Designing a minibinder against a DUF1499 protein

A phenylalanine stands out on a loop of our target, with a second one right beside it. The target is a DUF1499 domain-containing protein from Fusobacteriia, and we approach this aromatic pair with a 68-residue helical minibinder. Nothing here is measured in a lab: the structures are predictions, and every outcome is computed from them.

Target sequence: MKYILILSLLLLVGCTPATKKETGIIQGKFYPCPTSPNCVSSMVIEKNSHYIKPIVYNNITRNLAKEKIIVILEKSKNTTIIEYNDEYIHAEVRSAFFKFIDDIEFYFPKDKNIIHVRSLARTGYSDFGVNRKRMEKIRVKFYE

Starting binder: QEEFEEELAFLEELEAQLKIMMIELARLGEDGDMDPEDYKEIMDDMFRYLLNIEYLIKEVKKKMKKKQ

Here is the predicted structure of the unmutated complex.
Amino acid sequence: MKYILILSLLLLVGCTPATKKETGIIQGKFYPCPTSPNCVSSMVIEKNSHYIKPIVYNNITRNLAKEKIIVILEKSKNTTIIEYNDEYIHAEVRSAFFKFIDDIEFYFPKDKNIIHVRSLARTGYSDFGVNRKRMEKIRVKFYE
Amino acid sequence: QEEFEEELAFLEELEAQLKIMMIELARLGEDGDMDPEDYKEIMDDMFRYLLNIEYLIKEVKKKMKKKQ
């Protein structure tokens, strides 16, 4: 009885509407990560703790690379594509139990065969590696 | 000072209750009563929340130290 009530309160906290953090591409760059350890980006220097490597592709077109990401996101649980255009994809991911919202972003520059990636939590201090783990799973699926 | 002590007590009780629920969830997963992928996702999410509680506890303790 007691922890059922406490669990209910925890669920209500996870349902609080999250304020959307800055997303999008400004002059070919993602918005920077916050200082908290709940964001990864391929656009920071490699020594930065937020760094994650971009997804490199070969022997496929940029449009096919973009379509592969869209298909991966469409097959992903709790994932909603919010926006996409010629160079950019933004999706929201809701966590399984507490419904934490994470934003994931992909940028497809026209002059390089890479996909820049960013993944961040809207709330909290730490995501305990969830955003990095998710992006690495997407990388694996992309190369399948 | 009293306000911080009450906040700490609340957070520590919340942490303890969450740990109890995680132990019970682990037993269900071990017994095969859950889809393995659902179990993993729920447990990962509980770990995420637990560690944020532990962070808040640390921050309250730092505030209590500064006032001394």
């Amino acid at each position: 009885m007691k922890y059922i009530l406490i669990l209910s309160l925890l669920l209500l906290v996870g349902c609080t509407p999250a304020t959307k953090k800055e997303t999008g591409i400004i002059q070919g760059k993602f918005y920077p990560c916050p200082t908290s350890p709940n964001c990864v980006s391929s656009m920071v220097i490699e020594k930065n703790s937020h760094y994650i490597k971009p997804i490199v592709y070969n022997n496929i077109t940029r449009n096919l690379a973009k379509e592969k990401i869209i298909v991966i996101l469409e097959k992903s649980k709790n994932t909603t594509i919010i926006e996409y255009n010629d160079e950019y994809i933004h999706a929201e991911v809701r966590s399984a139990f507490f419904k934490f919202i994470d934003d994931i972003e992909f940028y497809f520059p026209k002059d390089k065969n890479i996909i820049h990636v960013r993944s961040l939590a809207r709330t909290g201090y730490s995501d305990f590696g969830v955003n990095r783990k998710r992006m690495e799973k997407i990388r694996v699926k992309f190369y399948e | 000072q009293e306000e911080f002590e009450e906040e700490l007590a609340f957070l520590e009780e919340l942490e303890a209750q969450l740990k109890i629920m995680m132990i019970e969830l682990a037993r269900l997963g071990e017994d095969g009563d859950m889809d393995p992928e659902d179990y993993k996702e729920i447990m990962d999410d509980m770990f995420r929340y637990l560690l944020n509680i532990e962070y808040l506890i640390k921050e309250v303790k730092k505030k209590m130290k500064k006032k001394q």

The pair is the target's F97 and F98. The binder's second helix runs past it toward another target loop, which carries Y125 and F128, while the first helix lies against the target's greasy N-terminal stretch. All edits are in the binder, and each variant is built on, and compared with, the running best.

1. We begin with E41R, L51V and N52I, all on the second helix. E41 forms a salt bridge with target K77, L51 rests on target F128, and N52 hydrogen-bonds to the backbone of target Y125 and S126. The variant ranks lower and is set aside. Its placement on the target is uncertain, so we can only infer the cause: arginine would repel the lysine, and an isoleucine side chain cannot make hydrogen bonds.

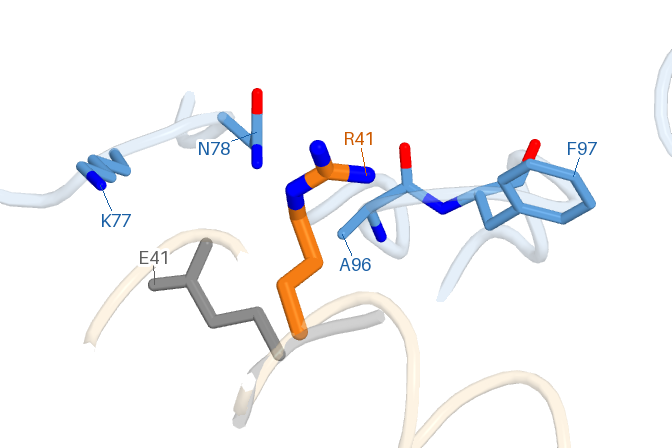
E41R, overlaid on the earlier pose near target K77, A96 and F97, with the old side chain gray, the new one orange and target residues blue. Here and below, any dashes link polar atoms that lie close in one sampled model; a bond that most other predictions lack is treated as absent in the text.

2. Next come M21Q and D31N on the first helix. M21 touches the target's Y3 and L7, while D31 has no regular partner. Both edits are predicted to be tolerated, leaving the running best unchanged. Q21 settles against target I6 and N31 stays free, which suggests that this edge of the site can do without methionine.

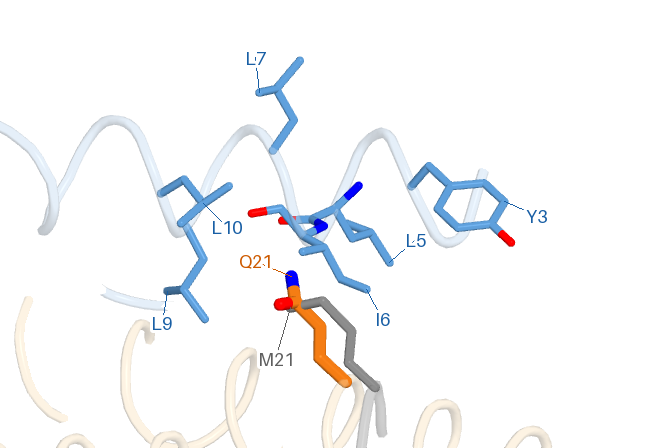
M21Q beside the target's Y3, I6 and L7.

3. Now we take I42Y and M46F at the aromatic pair, where I42 touches target F97 and M46 touches both F97 and F98. Predicted affinity is higher, and this becomes the running best. Y42 covers target A96 as well as F97, and F46 meets both phenylalanines. Broad rings probably bury this nonpolar loop more fully, though we cannot divide the credit between them.

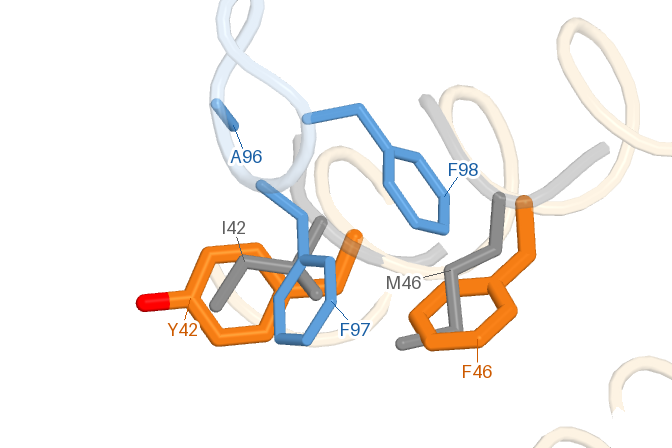
I42Y and M46F with target A96, F97 and F98.

4. Here we pair F46Y with R48Y. F46 lies on the target's aromatic pair. R48 rests along target F100, D127 and F128 and forms a salt bridge with D102, although the target's positive R134 is close by. The variant ranks far lower, with no dependable docking, and is dropped. Tyrosine at 48 gives up the charge pairing, and a hydroxyl at 46 may be awkward to bury.

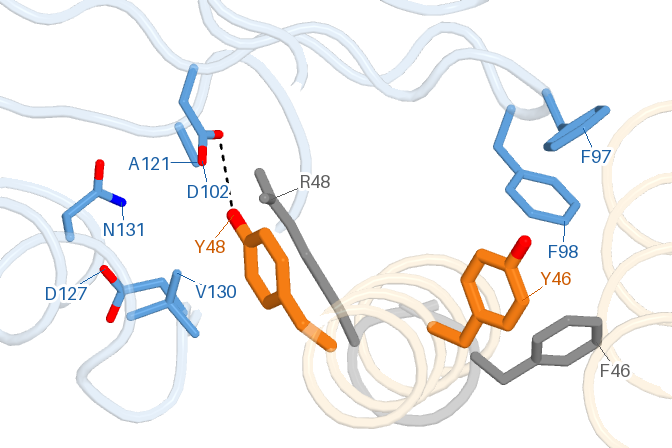
F46Y and R48Y near the target's F97, F98, D102 and D127.

5. Consider D45I with Y55S. D45 nestles against the target's aromatic pair, hydrogen-bonding to its backbone and to S95, and Y55 leans on target Y125. These edits are predicted to weaken binding greatly, so we leave them behind. No reliable complex emerges. Isoleucine might seem suited to phenylalanine neighbors, but it cannot satisfy their backbone, and serine offers little surface to Y125.

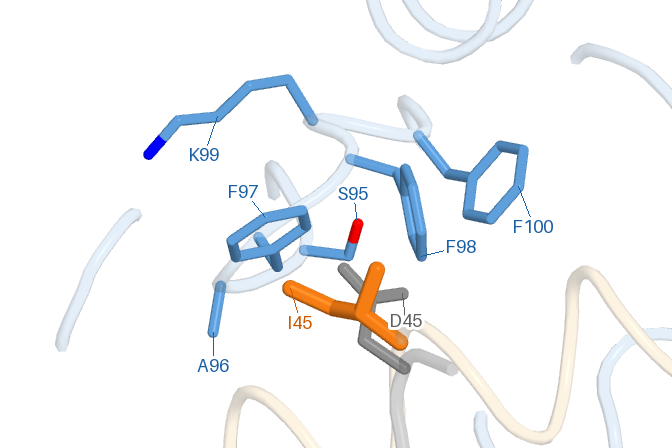
D45I, overlaid on the earlier pose at target S95, F97 and F98.

6. M21Q returns, alongside E41Y and L51M. In the running best, M21 touches target Y3, E41 pairs with target K77, and L51 meets target F128. Predicted affinity is much lower, the binder's position is unresolved, and we move on. Since M21Q is tolerated in variant 2, suspicion falls on the lost salt bridge or the more flexible side chain at 51.

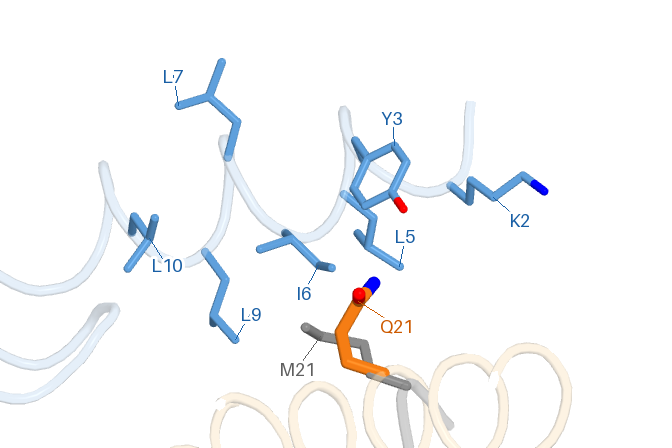
M21Q with the target's Y3, L5, I6 and L7.

7. With R48F and L51F, we replace the arginine that pairs with target D102 and the leucine beside target F128. The combination is predicted to be damaging and is not kept. F48 still touches target F100, D127 and F128, and F51 still reaches F128, but the salt bridge is gone and binder F47 slips off F128. Extra aromatic surface apparently does not repay those losses.

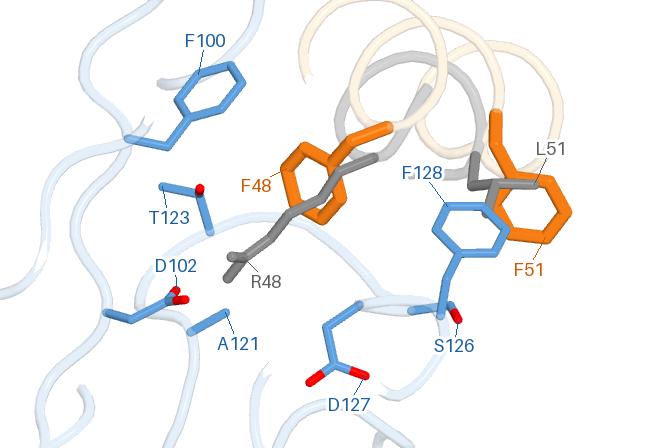
R48F and L51F among target F100, D102, D127 and F128.

8. F46L and R48H alter the ring lying on target F97 and F98 and the partner of target D102. This variant ranks far below the running best, which stays in place. The model finds no convincing arrangement. Histidine is shorter than arginine and mostly neutral, so it is probably a poor partner for D102, while leucine offers the aromatic pair less surface.

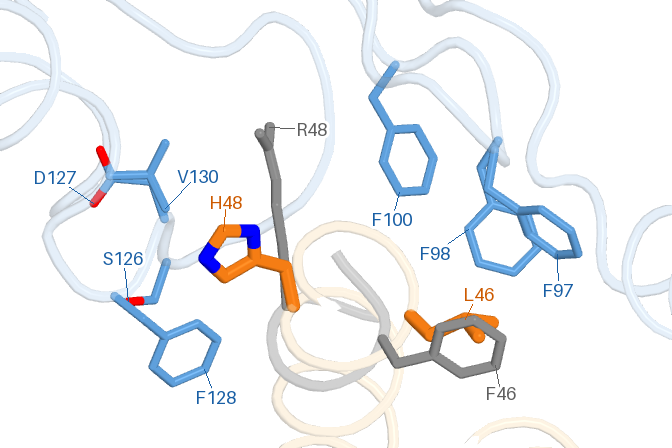
F46L and R48H near the target's F97, F98, F100 and D127.

9. We turn to L14T, on the first helix, and Y49S, on the second. Both old residues touch target L10, and Y49 also meets target F98 and F100. Predicted affinity is about the same, and the running best stands. The binder shifts: T14 meets target L9, S49 stays by F98 and F100, and binder Q17 and L18 find new nonpolar contacts. That rearrangement may compensate for the smaller side chains.

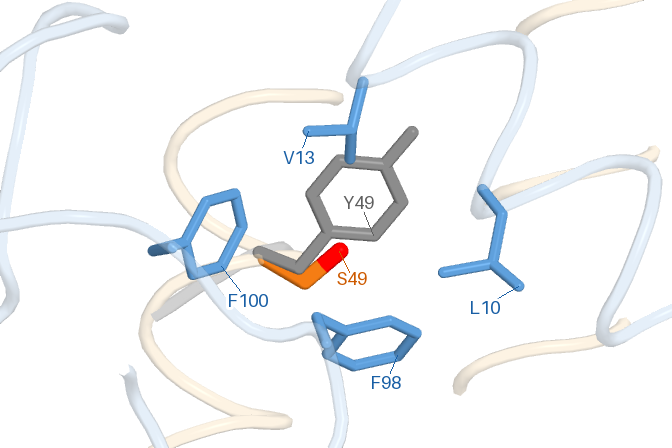
Y49S beside target L10, F98 and F100.

10. D45F and N52W put large rings at two polar positions. D45 hydrogen-bonds to target S95 and the backbone of F97 and F98, as N52 does to the backbone of target Y125 and S126. The pair is predicted to diminish binding sharply and is discarded. With no trustworthy structure to inspect, we infer that the rings crowd these loops and leave backbone groups without partners.

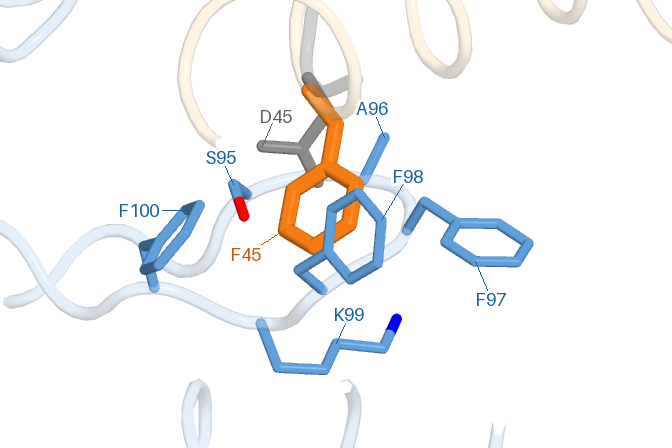
D45F, overlaid on the earlier pose by target S95, F97 and F98.

11. K40E and L56D add negative charge to the second helix, at two positions that lack a consistent target partner in the running best. Together they are predicted to be advantageous, and both are carried forward. E40 forms a salt bridge with target K133, while D56 remains free. Elsewhere, binder L18 reaches target F98 and binder N52 reaches target G124. Charge complementarity at 40 is the likeliest explanation, though that edit is not tested alone.

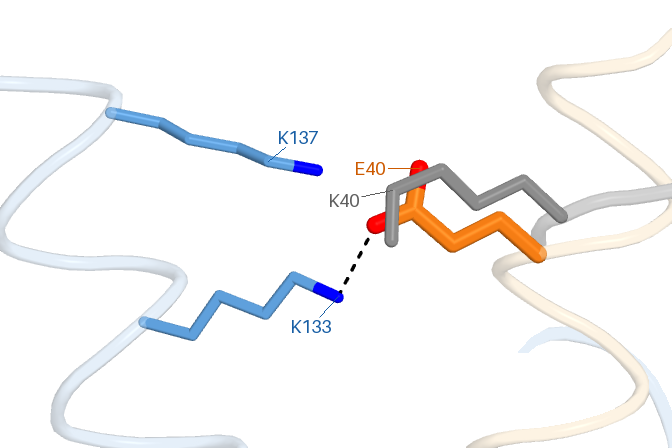
K40E facing the target's K133 and K137.

12. Next are E37R and R48L. E37 only grazes target K77, whereas R48 lies along target F100 and D127 and pairs with D102. Predicted affinity is lower, so neither edit survives. R37 finds no partner, and L48 touches target D127 and F128 without a salt bridge. Binder E40 also loses its link to target K133. Again, a nonpolar residue seems a poor match for the acidic spot at D102.

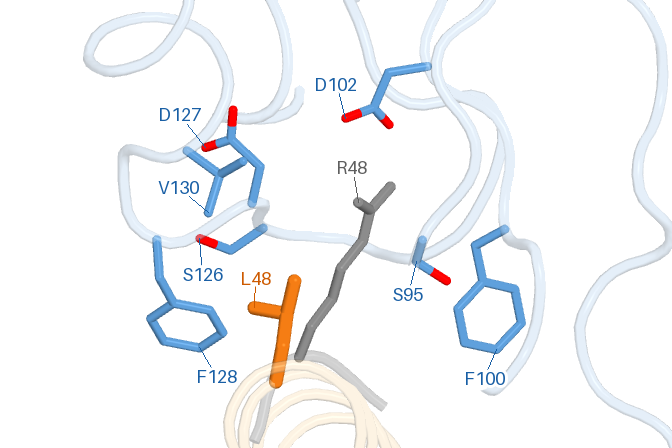
R48L with target F100, D102, D127 and F128.

13. L14Y, E41I and Y55L span the interface: L14 now touches target L9, E41 pairs with target K77, and Y55 rests on target Y125. The trio is predicted to be highly damaging and is rejected. The binder cannot be placed with any certainty. Losing the K77 salt bridge and the ring against Y125 could both matter, as could the added bulk at 14.

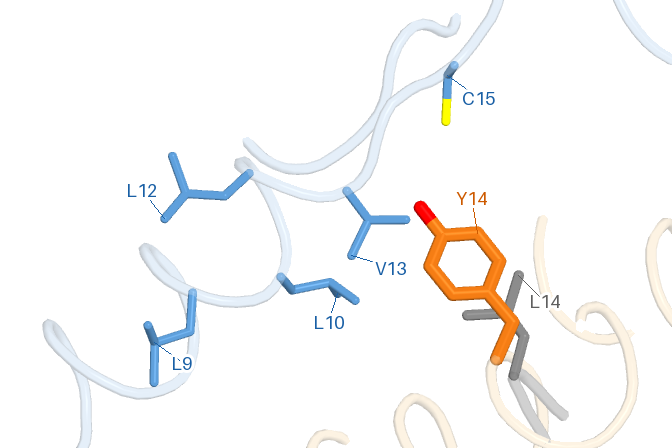
L14Y near the target's L9, L10 and V13.

14. F46M restores the original methionine and comes with Y55Q. The outgoing rings lie against target F97 and F98, and target Y125, respectively. This variant ranks lower, and both rings stay. M46 and Q55 keep the same partners, so contacts alone do not explain the drop. Perhaps flexible chains fit these aromatic surfaces less snugly than flat rings do.

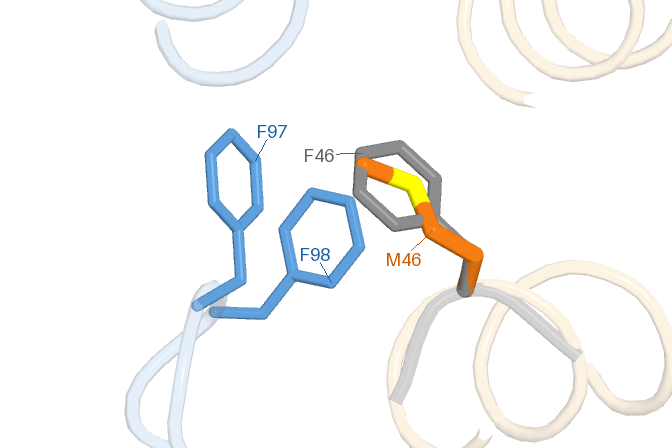
F46M against target F97 and F98.

15. We revisit M21Q, this time with E24G. M21 currently touches target I6 and F97, and E24 forms a salt bridge with target K2. The ranking hardly moves, so the running best is retained. Q21 meets target I6 and L9, G24 has no partner, and binder M34 picks up target Y3. The lost salt bridge may be worth little, or the new contacts may offset it.

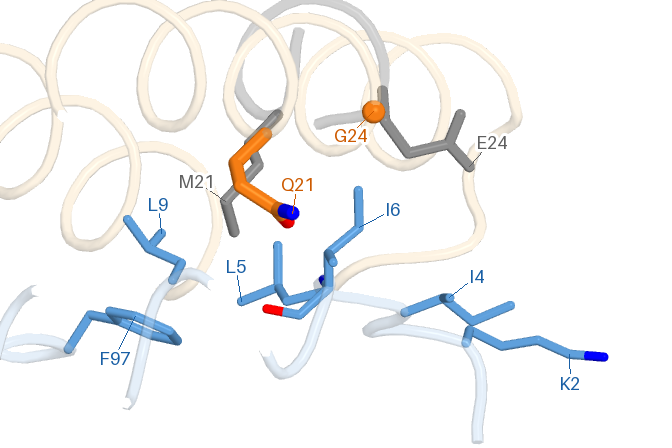
M21Q and E24G with the target's K2, I6, L9 and F97.

16. Now take M21Y, E41Q and N52Q. M21 touches target I6 and F97, E41 pairs with target K77, and N52 sits by target G124, hydrogen-bonding to the backbone of Y125 and S126. The edits are predicted to weaken binding and are not adopted. Y21 keeps only F97, Q41 merely brushes target A96, and Q52 loses the bond to S126. Binder E40 gains target K137, but even these conservative swaps at 41 and 52 seem to cost useful polar contacts.

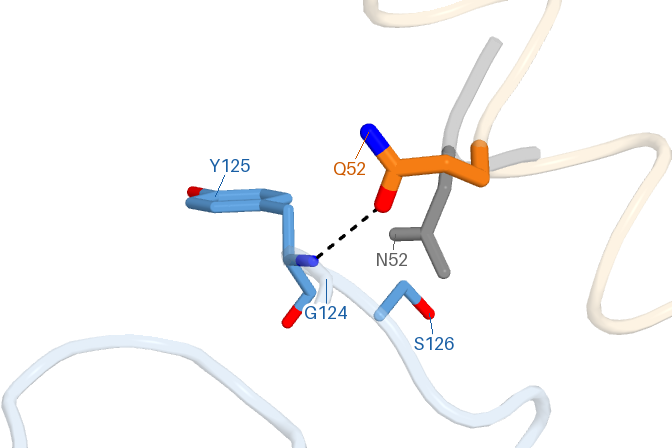
N52Q beside target G124, Y125 and S126.

17. I20W changes a first-helix residue with no regular target contact, and D45E lengthens the acid that hydrogen-bonds to target S95 and the backbone of F97 and F98. Predicted affinity is lower, and we keep the running best. W20 touches nothing consistently, while E45 retains those bonds and also reaches target A96 and F100. The contacts offer no clear reason; the longer acid may fit with some strain, or the tryptophan may be responsible.

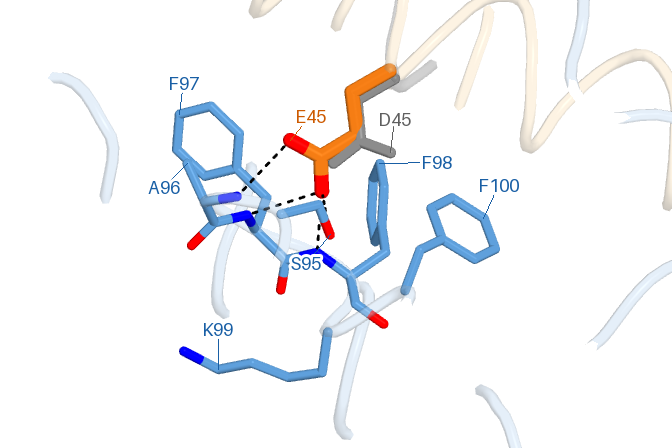
D45E among the target's S95, A96, F97, F98 and F100.

18. Here M21Q joins E2P and F47N. E2 has no stable target partner, M21 touches target I6 and F97, and F47 rests on target F128. The set is predicted to boost binding and becomes the running best. P2 stays free, N47 still meets F128, and Q21 touches target I6 and L7 while hydrogen-bonding to the I6 backbone. Binder M34 and D35 engage target Y3, and binder D38 pairs with target K2. A better-seated target N-terminus may explain the gain, but M21Q brings none in earlier variants, so it cannot take sole credit.

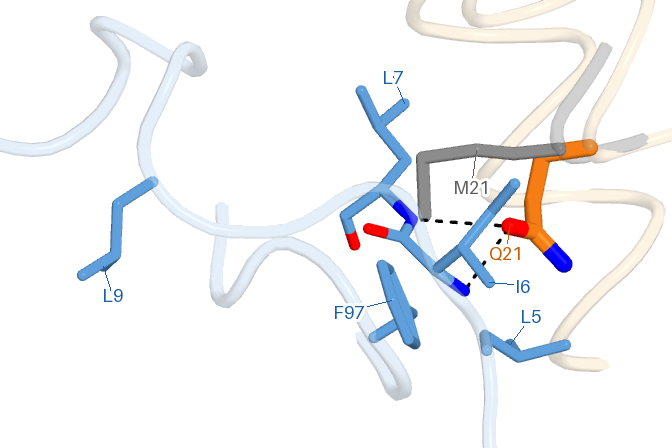
M21Q with target L5, I6, L7 and F97.

Variant 18 is the best design overall. It carries E2P, M21Q, K40E, I42Y, M46F, F47N and L56D, ranks far higher than the start, and has a confidently predicted interface.

Final binder: QPEFEEELAFLEELEAQLKIQMIELARLGEDGDMDPEDYEEYMDDFNRYLLNIEYDIKEVKKKMKKKQ

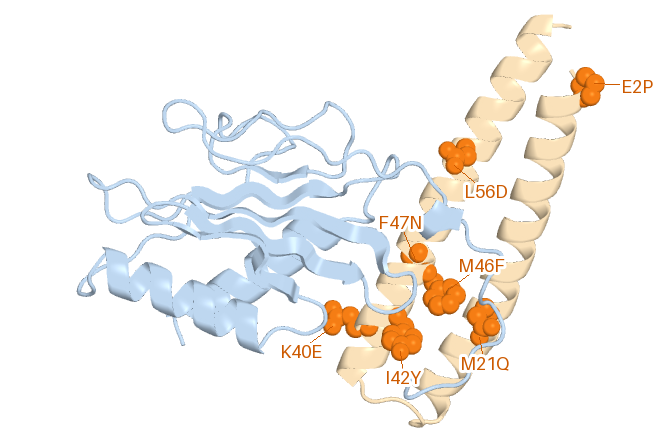
The whole final complex, with the target pale blue, the binder pale orange and side chains that differ from the start as orange spheres.

So what does this target want? Our evidence comes from edits made in groups, but the predictions favor a second helix that combines aromatic cover with well-placed polar groups. They favor tyrosine at binder position 42 and phenylalanine at 46 over the target's F97 and F98 loop, leucine at 51 beside target F128, and tyrosine at 55 against target Y125. Among these, the binder's short D45 and N52 supply hydrogen bonds to the backbone of the two loops.

The predictions also favor matching charges: binder R48 for target D102, and acids at binder 38, 40 and 41 for the target's lysines K2, K77, K133 and K137. Binder positions 14, 21, 24, 47 and 49 appear more forgiving, with glutamine at 21 able to bond to the target's N-terminal backbone.

What they disfavor is trading the polar anchors for greasy bulk, or lengthening D45 and N52. Every variant that replaces binder E41, D45, R48, N52 or Y55 ranks lower, so keep those residues and place the rings around them.